A histidine sits on a loop of the DUF3168 domain-containing protein from Edwardsiella, part of a site that also spans several strands and a second, partly hydrophobic loop. Our starting point against this target is a 79-residue minibinder. All structures and binding effects here come from computation, not measurement.

Target: MIELAIKTSLERITGMAVYPLLLPPDVMTGITYQRISDPAIETGLVRTRLVEGRFQVTFYVVDMFTRLVTMDRDVWSVWQGIVHSSLEGYDVQFIERAGLQDGQEILNNGSIVYSRRRDYLITFSE

Starting binder: GPPPPISDKEFEEFFKKDEKLFIKLIKEALNKGFSDKDLHELAKKILKKLENGEKFTKEEEKDKKALGRILFRAHRRNQ

Predicted complex (target, then binder):
């Protein structure tokens, strides 16, 4: 599944721990990923395995909001260069960046968990 | 906000107007190598028909449109 490639790439780019869906209990920093949709690309005579996958990636940090901005920028600087190539062994035609949603949560000890959720549209071969 | 997605209508108008750009993008992608064998072979067939001035059937037009959307989106996706 391309999710392993997404996880591995995010780990290499950011140095953060990366988890499917949710952070583990009592973990306040890291990155999560989730597949939202994966419609097949319609063709005529020729069959392909091409899919337009929508993936949500959420960055979490404690107190240092600028780390979110840096991680978001660093991921895009690598992923925008993937054109007719591969992402950690998966055939990828291109990646588009969409949706942005920032959030915050104040913890009992007064620290703030900042979050940034990005949608990526990845055209890849299943 | 994010850049608006190109509509199917806008893409089709661009595609019809600039066959030379479409051919250029096909050649660039074939030189780099598509990372999908089926897409690579499709691109070769379409390029040959375009260069020979051949007409496309209804189903071949769907294949051409799918290829065009991929190449144009890959080309334009900066910003």
């Amino acid at each position: 599944m391309i999710e392993l490639a997404i996880k591995t790439s995010l780990e290499r780019i950011t140095g953060m721990a990366v988890y499917p869906l949710l952070l583990p209990p009592d973990v306040m920093t890291g990155i999560t990923y989730q597949r939202i949709s994966d419609p097949a690309i319609e063709t005529g005579l020729v069959r392909t395995r091409l899919v337009e996958g929508r993936f949500q990636v959420t960055f979490y940090v404690v107190d240092m909001f600028t780390r979110l901005v840096t991680m978001d920028r660093d991921v895009w600087s690598v992923w925008q260069g993937i054109v007719h190539s591969s992402l950690e062994g998966y055939d990828v035609q291109f990646i588009e960046r969409a949706g942005l949603q920032d959030g915050q949560e104040i913890l009992n000890n007064g620290s703030i968990v900042y979050s940034r959720r990005r949608d990526y549209l990845i055209t890849f071969s299943e | 906000g994010p850049p608006p997605p190109i509509s199917d209508k806008e893409f089709e108008e661009f595609f019809k107007k600039d066959e030379k750009l479409f051919i250029k993008l096909i050649k660039e992608a074939l030189n780099k190598g598509f990372s999908d064998k089926d897409l690579h072979e499709l691109a070769k067939k379409i390029l040959k028909k375009l260069e020979n001035g051949e007409k496309f059937t209804k189903e071949e037009e769907k294949d051409k449109k799918a290829l065009g959307r991929i190449l144009f989106r890959a080309h334009r996706r900066n910003q």

The histidine is target H84, and the second loop includes target G44, L45 and V46. Residues belong to the binder unless marked as the target's. Each trial is compared with the reference, the best design so far.

Problem: The claim is that A29W/D36N and the starting design are predicted to bind about equally. True or false?

Solution: False; the variant is predicted to bind better and becomes the reference. A29 touches only target H84, while the broad tryptophan ring also covers target V83. Residue 36 moves its hydrogen bond from target S125 to target D91, plausibly an easier neighbour for a neutral amide. S35 also gains a backbone hydrogen bond with target H84. Neither substitution can take sole credit.

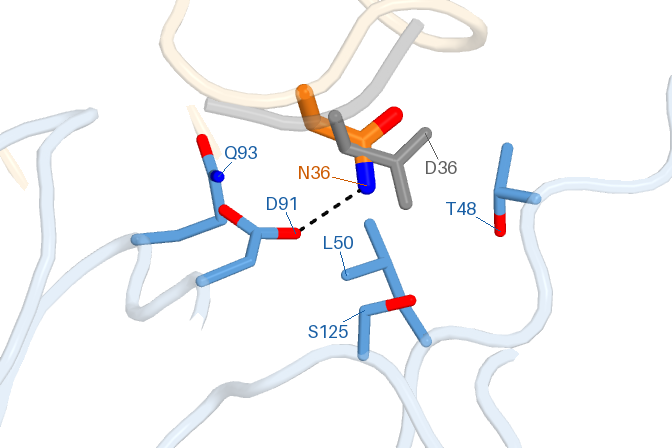
D36N near target D91 and S125, with the old side chain gray, the new one orange and target residues blue. Each close-up shows one of several predicted models, with close polar atoms joined by dashes; a bond that most other predictions lack is treated as absent in the text.

Problem: Does L39I/E59K weaken predicted binding?

Solution: Yes, it does. Residue 39 still rests against target L50 and Q93, and residue 59 against target G44 and L45, so their contacts don't explain the drop. Elsewhere, I70 loses target I41.

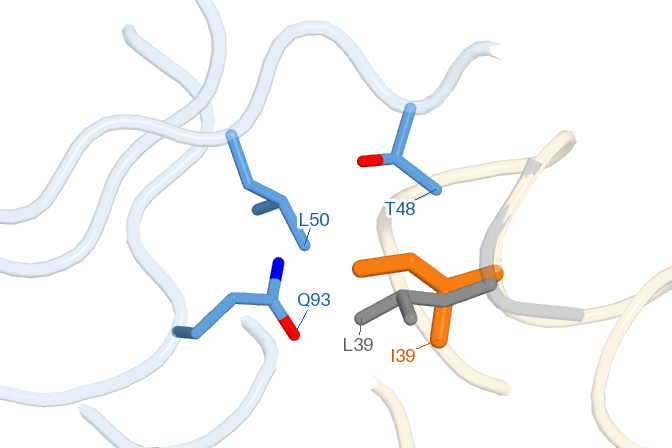
L39I beside target T48, L50 and Q93.

Problem: True or false: N36D/N78K boosts predicted affinity.

Solution: False; it stays level, and the reference stands. Aspartate 36 returns to target S125, and S35 loses its bonds to target H84. On helix 4, K78 settles against target V83, which N78 only grazes, perhaps compensating.

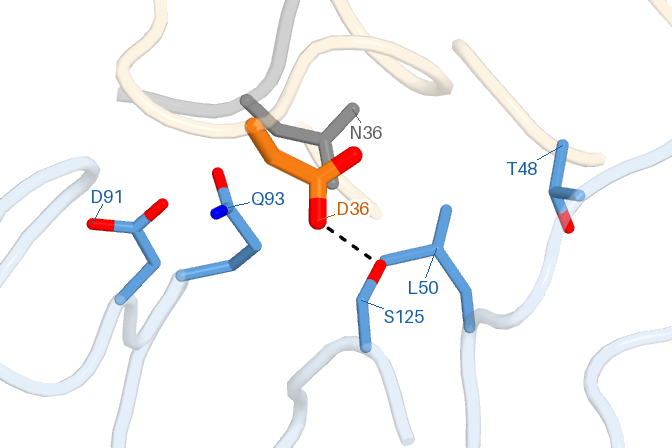
N36D near target D91 and S125.

Problem: Compare D38T/E59W with the reference: which is expected to bind more tightly?

Solution: The reference, by far. There, D38 touches target T48 and forms a salt bridge with target R49, while E59 lies against target G44 and L45. The variant cannot be placed reliably, so contacts cannot explain the loss.

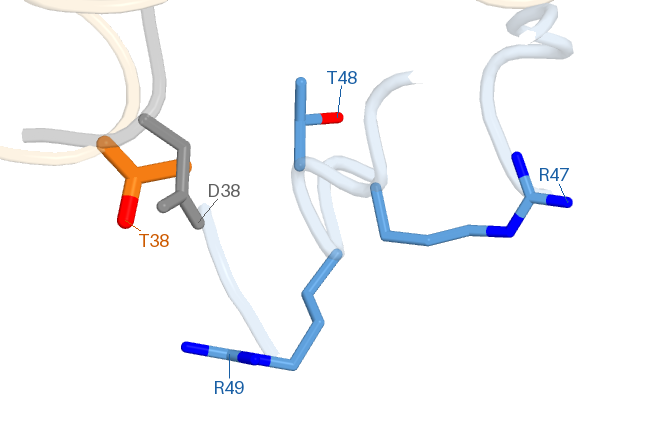
D38T, overlaid on the reference pose, near target R47, T48 and R49.

Problem: I need predicted binding at least as good as the reference's. Does P3D/R77Q clear that bar?

Solution: Yes, and surpasses it, becoming the new reference. On helix 4, Q77 keeps arginine's contacts with target W76 and E96 but gives up hydrogen bonds to the backbone of target Q80 and I95. Residue 3, previously without a steady partner, brushes target R97 and R118, which may favor its negative charge. P5 gains target E96 and L121. Either substitution could be responsible.

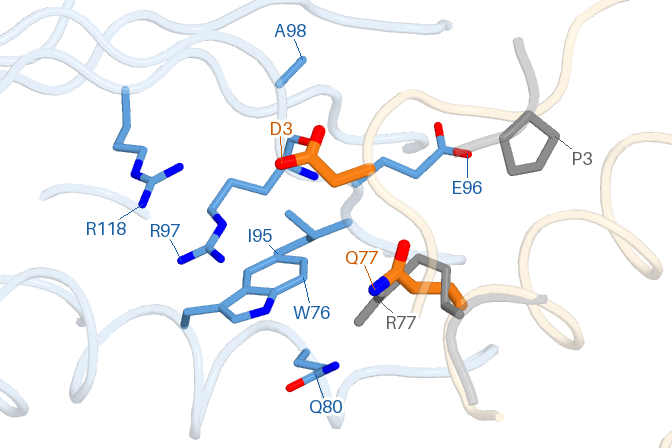
R77Q and P3D with target W76, Q80, E96, R97 and R118.

Problem: Is the binder predicted to bind better with G1S/A74I?

Solution: No, about the same, so neither is kept. Residue 1 has no lasting contact either way. On helix 4, isoleucine adds target V83 to alanine's partners, target H84 and F94, but N78 loses that valine, suggesting an even trade.

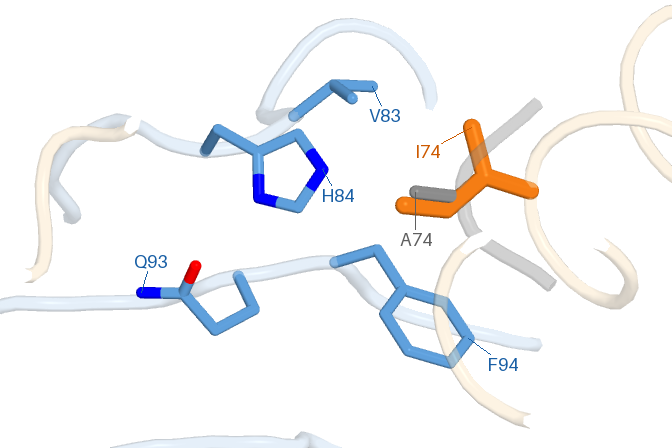
A74I beside target V83, H84 and F94.

Problem: F34S/Q77N and the reference have about equal computed affinity. True or false?

Solution: False; the variant's is lower. Serine gives up the phenylalanine ring's contact with target H84, and the shorter asparagine no longer rests on target W76 and E96. Either loss of packing could matter.

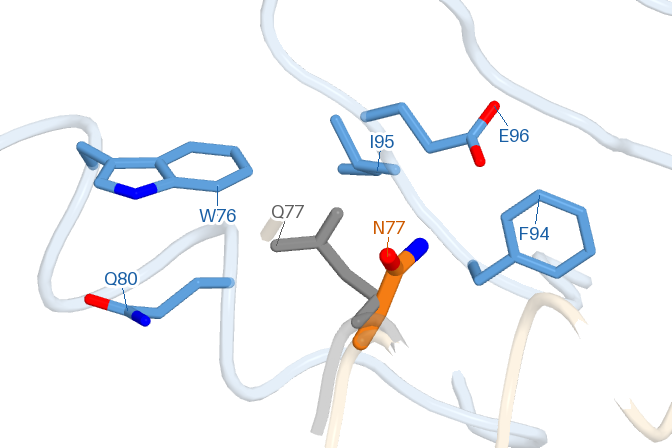
Q77N near target W76, I95 and E96.

Problem: Does P5I/W29S weaken modelled binding?

Solution: No, it looks unaffected, and the reference stays. Residue 5 keeps target E96 but loses target L121. Serine 29 loses target V83 yet touches and hydrogen-bonds to target H84, so a large ring seems optional here.

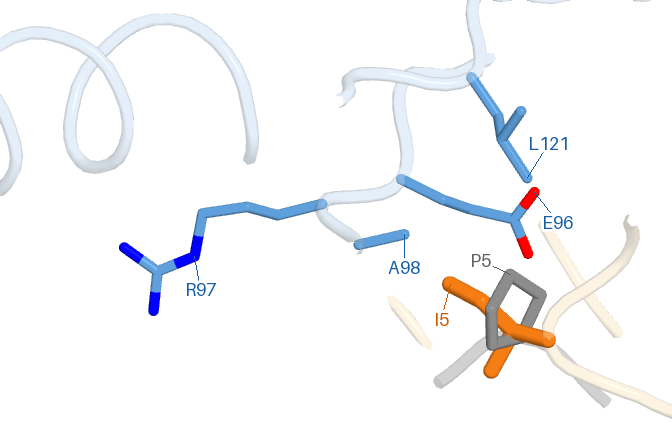
P5I near target E96 and L121.

Problem: True or false: N36S/L42A raises predicted affinity.

Solution: False; it goes down. The shorter serine loses asparagine's hydrogen bond to target D91. On helix 3, alanine still meets target V46, though presumably with less hydrophobic surface than leucine. Both could contribute.

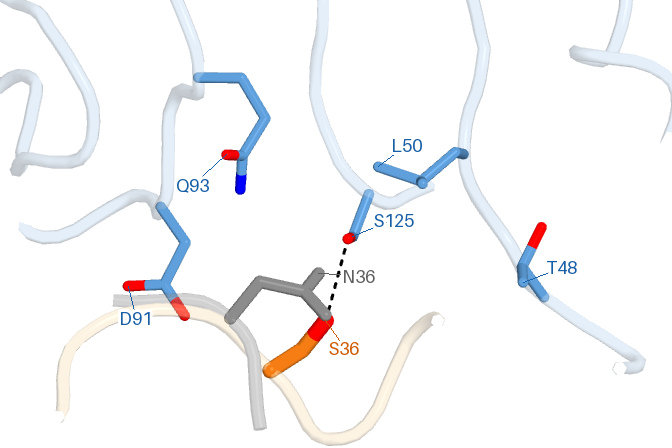
N36S near target D91 and S125.

Problem: Which is predicted to bind more tightly, L39F/D63T or the reference?

Solution: The reference, by a wide margin. On helix 4, D63 hydrogen-bonds to the backbone of target G44, L45 and V46; a carboxylate suits such a run of backbone amides. Threonine bonds only to the backbone of target T43. Meanwhile, F39 leaves target Q93 for target T43 and T48. Losing the loop grip is a likely cause, though not isolated.

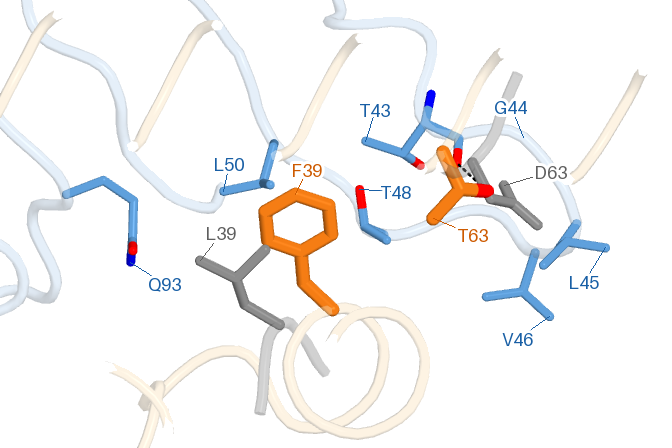
D63T and L39F with target T43 through V46, T48, L50 and Q93.

Problem: I want to at least match the reference's predicted affinity. Does W29L/D63Y manage it?

Solution: No, it falls far short. L29 keeps target H84 but loses target V83. Tyrosine leans on target T43 and G44 without any of aspartate's hydrogen bonds. Since tryptophan 29 can be replaced without evident cost, suspicion again falls on position 63.

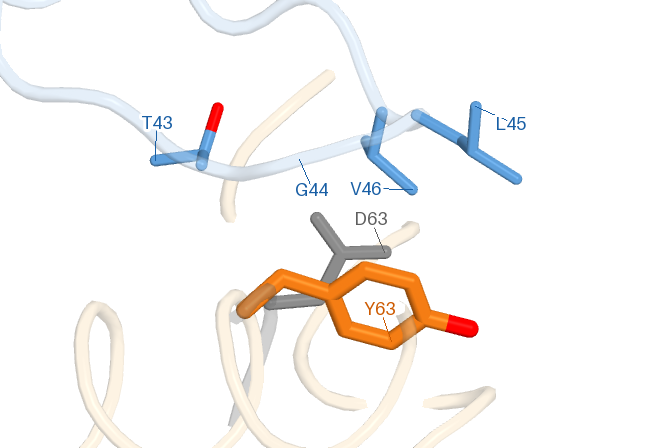
D63Y beside target T43, G44, L45 and V46.

Problem: Does D3A/L42F improve computed binding?

Solution: No, it is about the same, and the reference holds. Residue 3 remains at the fringe, near target R97. Phenylalanine 42 keeps target V46 and adds target T48, while D38 loses that threonine. The ring apparently fits without clear benefit.

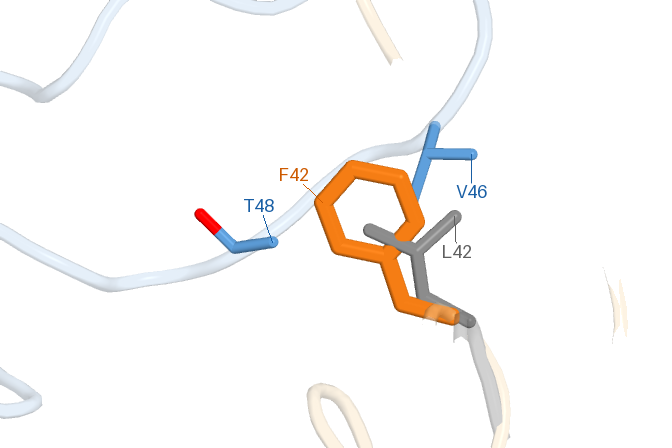
L42F beside target V46 and T48.

Problem: The claim is that W29N/G33N leaves predicted binding about equal. True or false?

Solution: False; it gets worse. N29 hydrogen-bonds to target H84 but, unlike tryptophan or serine, does not pack against it. N33 loses glycine's faint contact with that histidine and may also constrain the binder's loop.

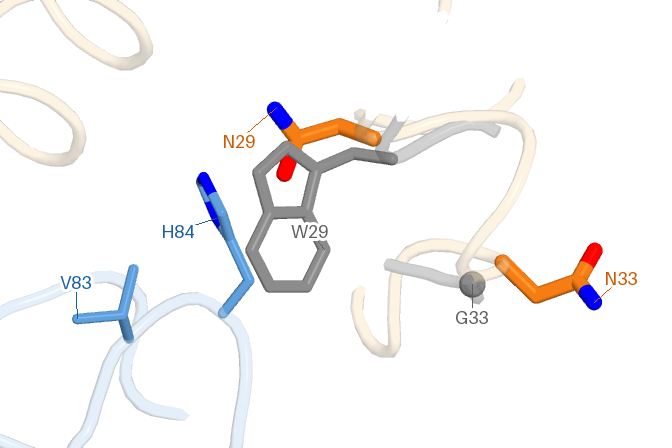
W29N and G33N near target V83 and H84.

Problem: Is P5V/A74E expected to weaken binding?

Solution: Yes. Valine 5 loses proline's hold on target E96 and L121. Glutamate 74 keeps alanine's contacts and adds a hydrogen bond to target H84, but placing a charge against target F94 may cost more than that earns.

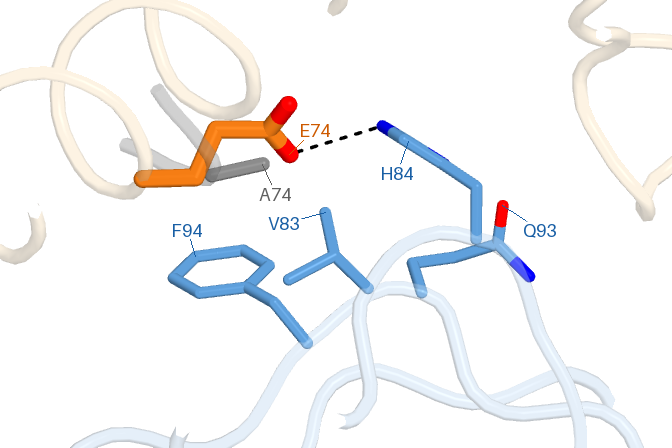
A74E beside target V83, H84 and F94.

Problem: True or false: D38F/E60H boosts modelled affinity.

Solution: False; it stays level, so neither is carried forward. F38 keeps target T48 and adds target R49, while H60 turns a glancing contact with target L45 into a firm one. Extra contacts need not bring a gain.

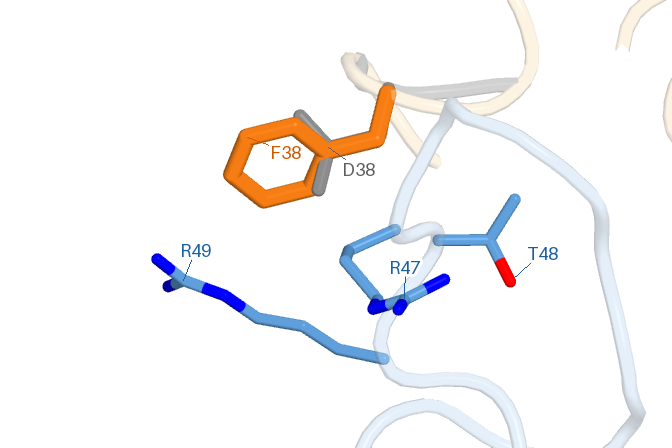
D38F near target R47, T48 and R49.

Problem: Compare P5L/D38G with the reference: which has tighter predicted binding?

Solution: The variant, which becomes the reference. Leucine 5 keeps target L121 but drops target E96, and glycine 38 barely reaches target T48. However, N36 gains target L50 and a hydrogen bond to the backbone of target T48, and E41 meets target V46. Removing a side chain may let helix 3 settle closer, though the leucine could also contribute.

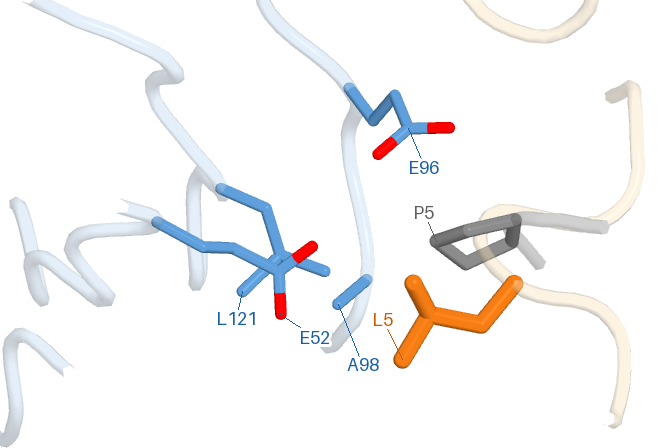
P5L near target E96, A98 and L121.

Problem: I need a design predicted to be at least as good as this reference. Does A74I/R76V qualify?

Solution: Yes, it matches the reference without replacing it. Isoleucine again picks up target V83 as N78 loses it, and valine 76 gives up only a marginal contact with target E96.

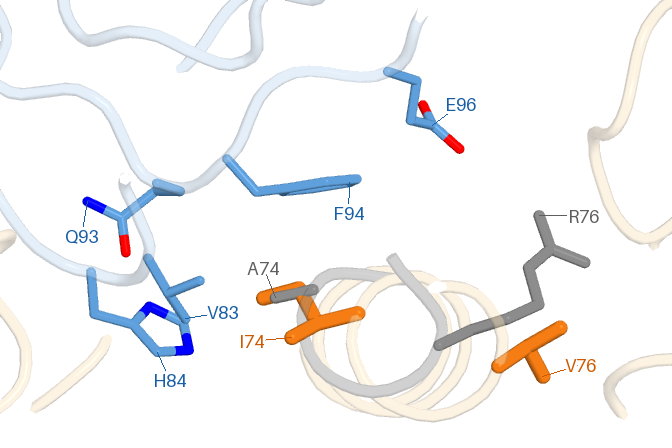
A74I and R76V with target V83, H84, F94 and E96.

The best design overall carries P3D/P5L/A29W/D36N/D38G/R77Q. It has a confidently modelled interface and is predicted to bind far better than the start.

Final binder: GPDPLISDKEFEEFFKKDEKLFIKLIKEWLNKGFSNKGLHELAKKILKKLENGEKFTKEEEKDKKALGRILFRAHRQNQ

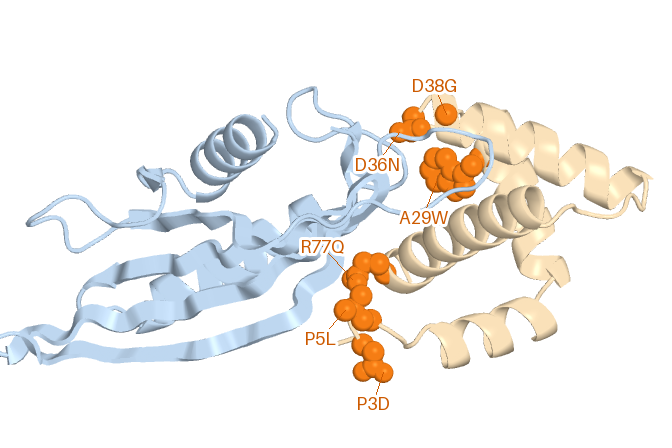
The final complex, with the target pale blue, the binder pale orange and side chains that differ from the start as orange spheres.

So what does this target want? The predictions most clearly favor aspartate at binder position 63, gripping the backbone of target G44 through V46. Around target H84, they favor packing from F34 and residue 29, whether tryptophan or serine, with S35 supplying hydrogen bonds. Neutral amides suit position 36, beside target D91, and position 77, where glutamine reaches target W76 and E96. R73 forms salt bridges with target E52 and E96, though no trial tests it.

Hydrophobic side chains fill out the favored interface: leucine at 5 and 39, leucine or phenylalanine at 42, and alanine or isoleucine at 74. Position 38 needs no side chain. Because substitutions come in pairs, each warning is an inference, but the predictions argue against replacing D63 or F34, shortening N36, L42 or Q77, putting glutamate at 74, and placing lysine or tryptophan at 59.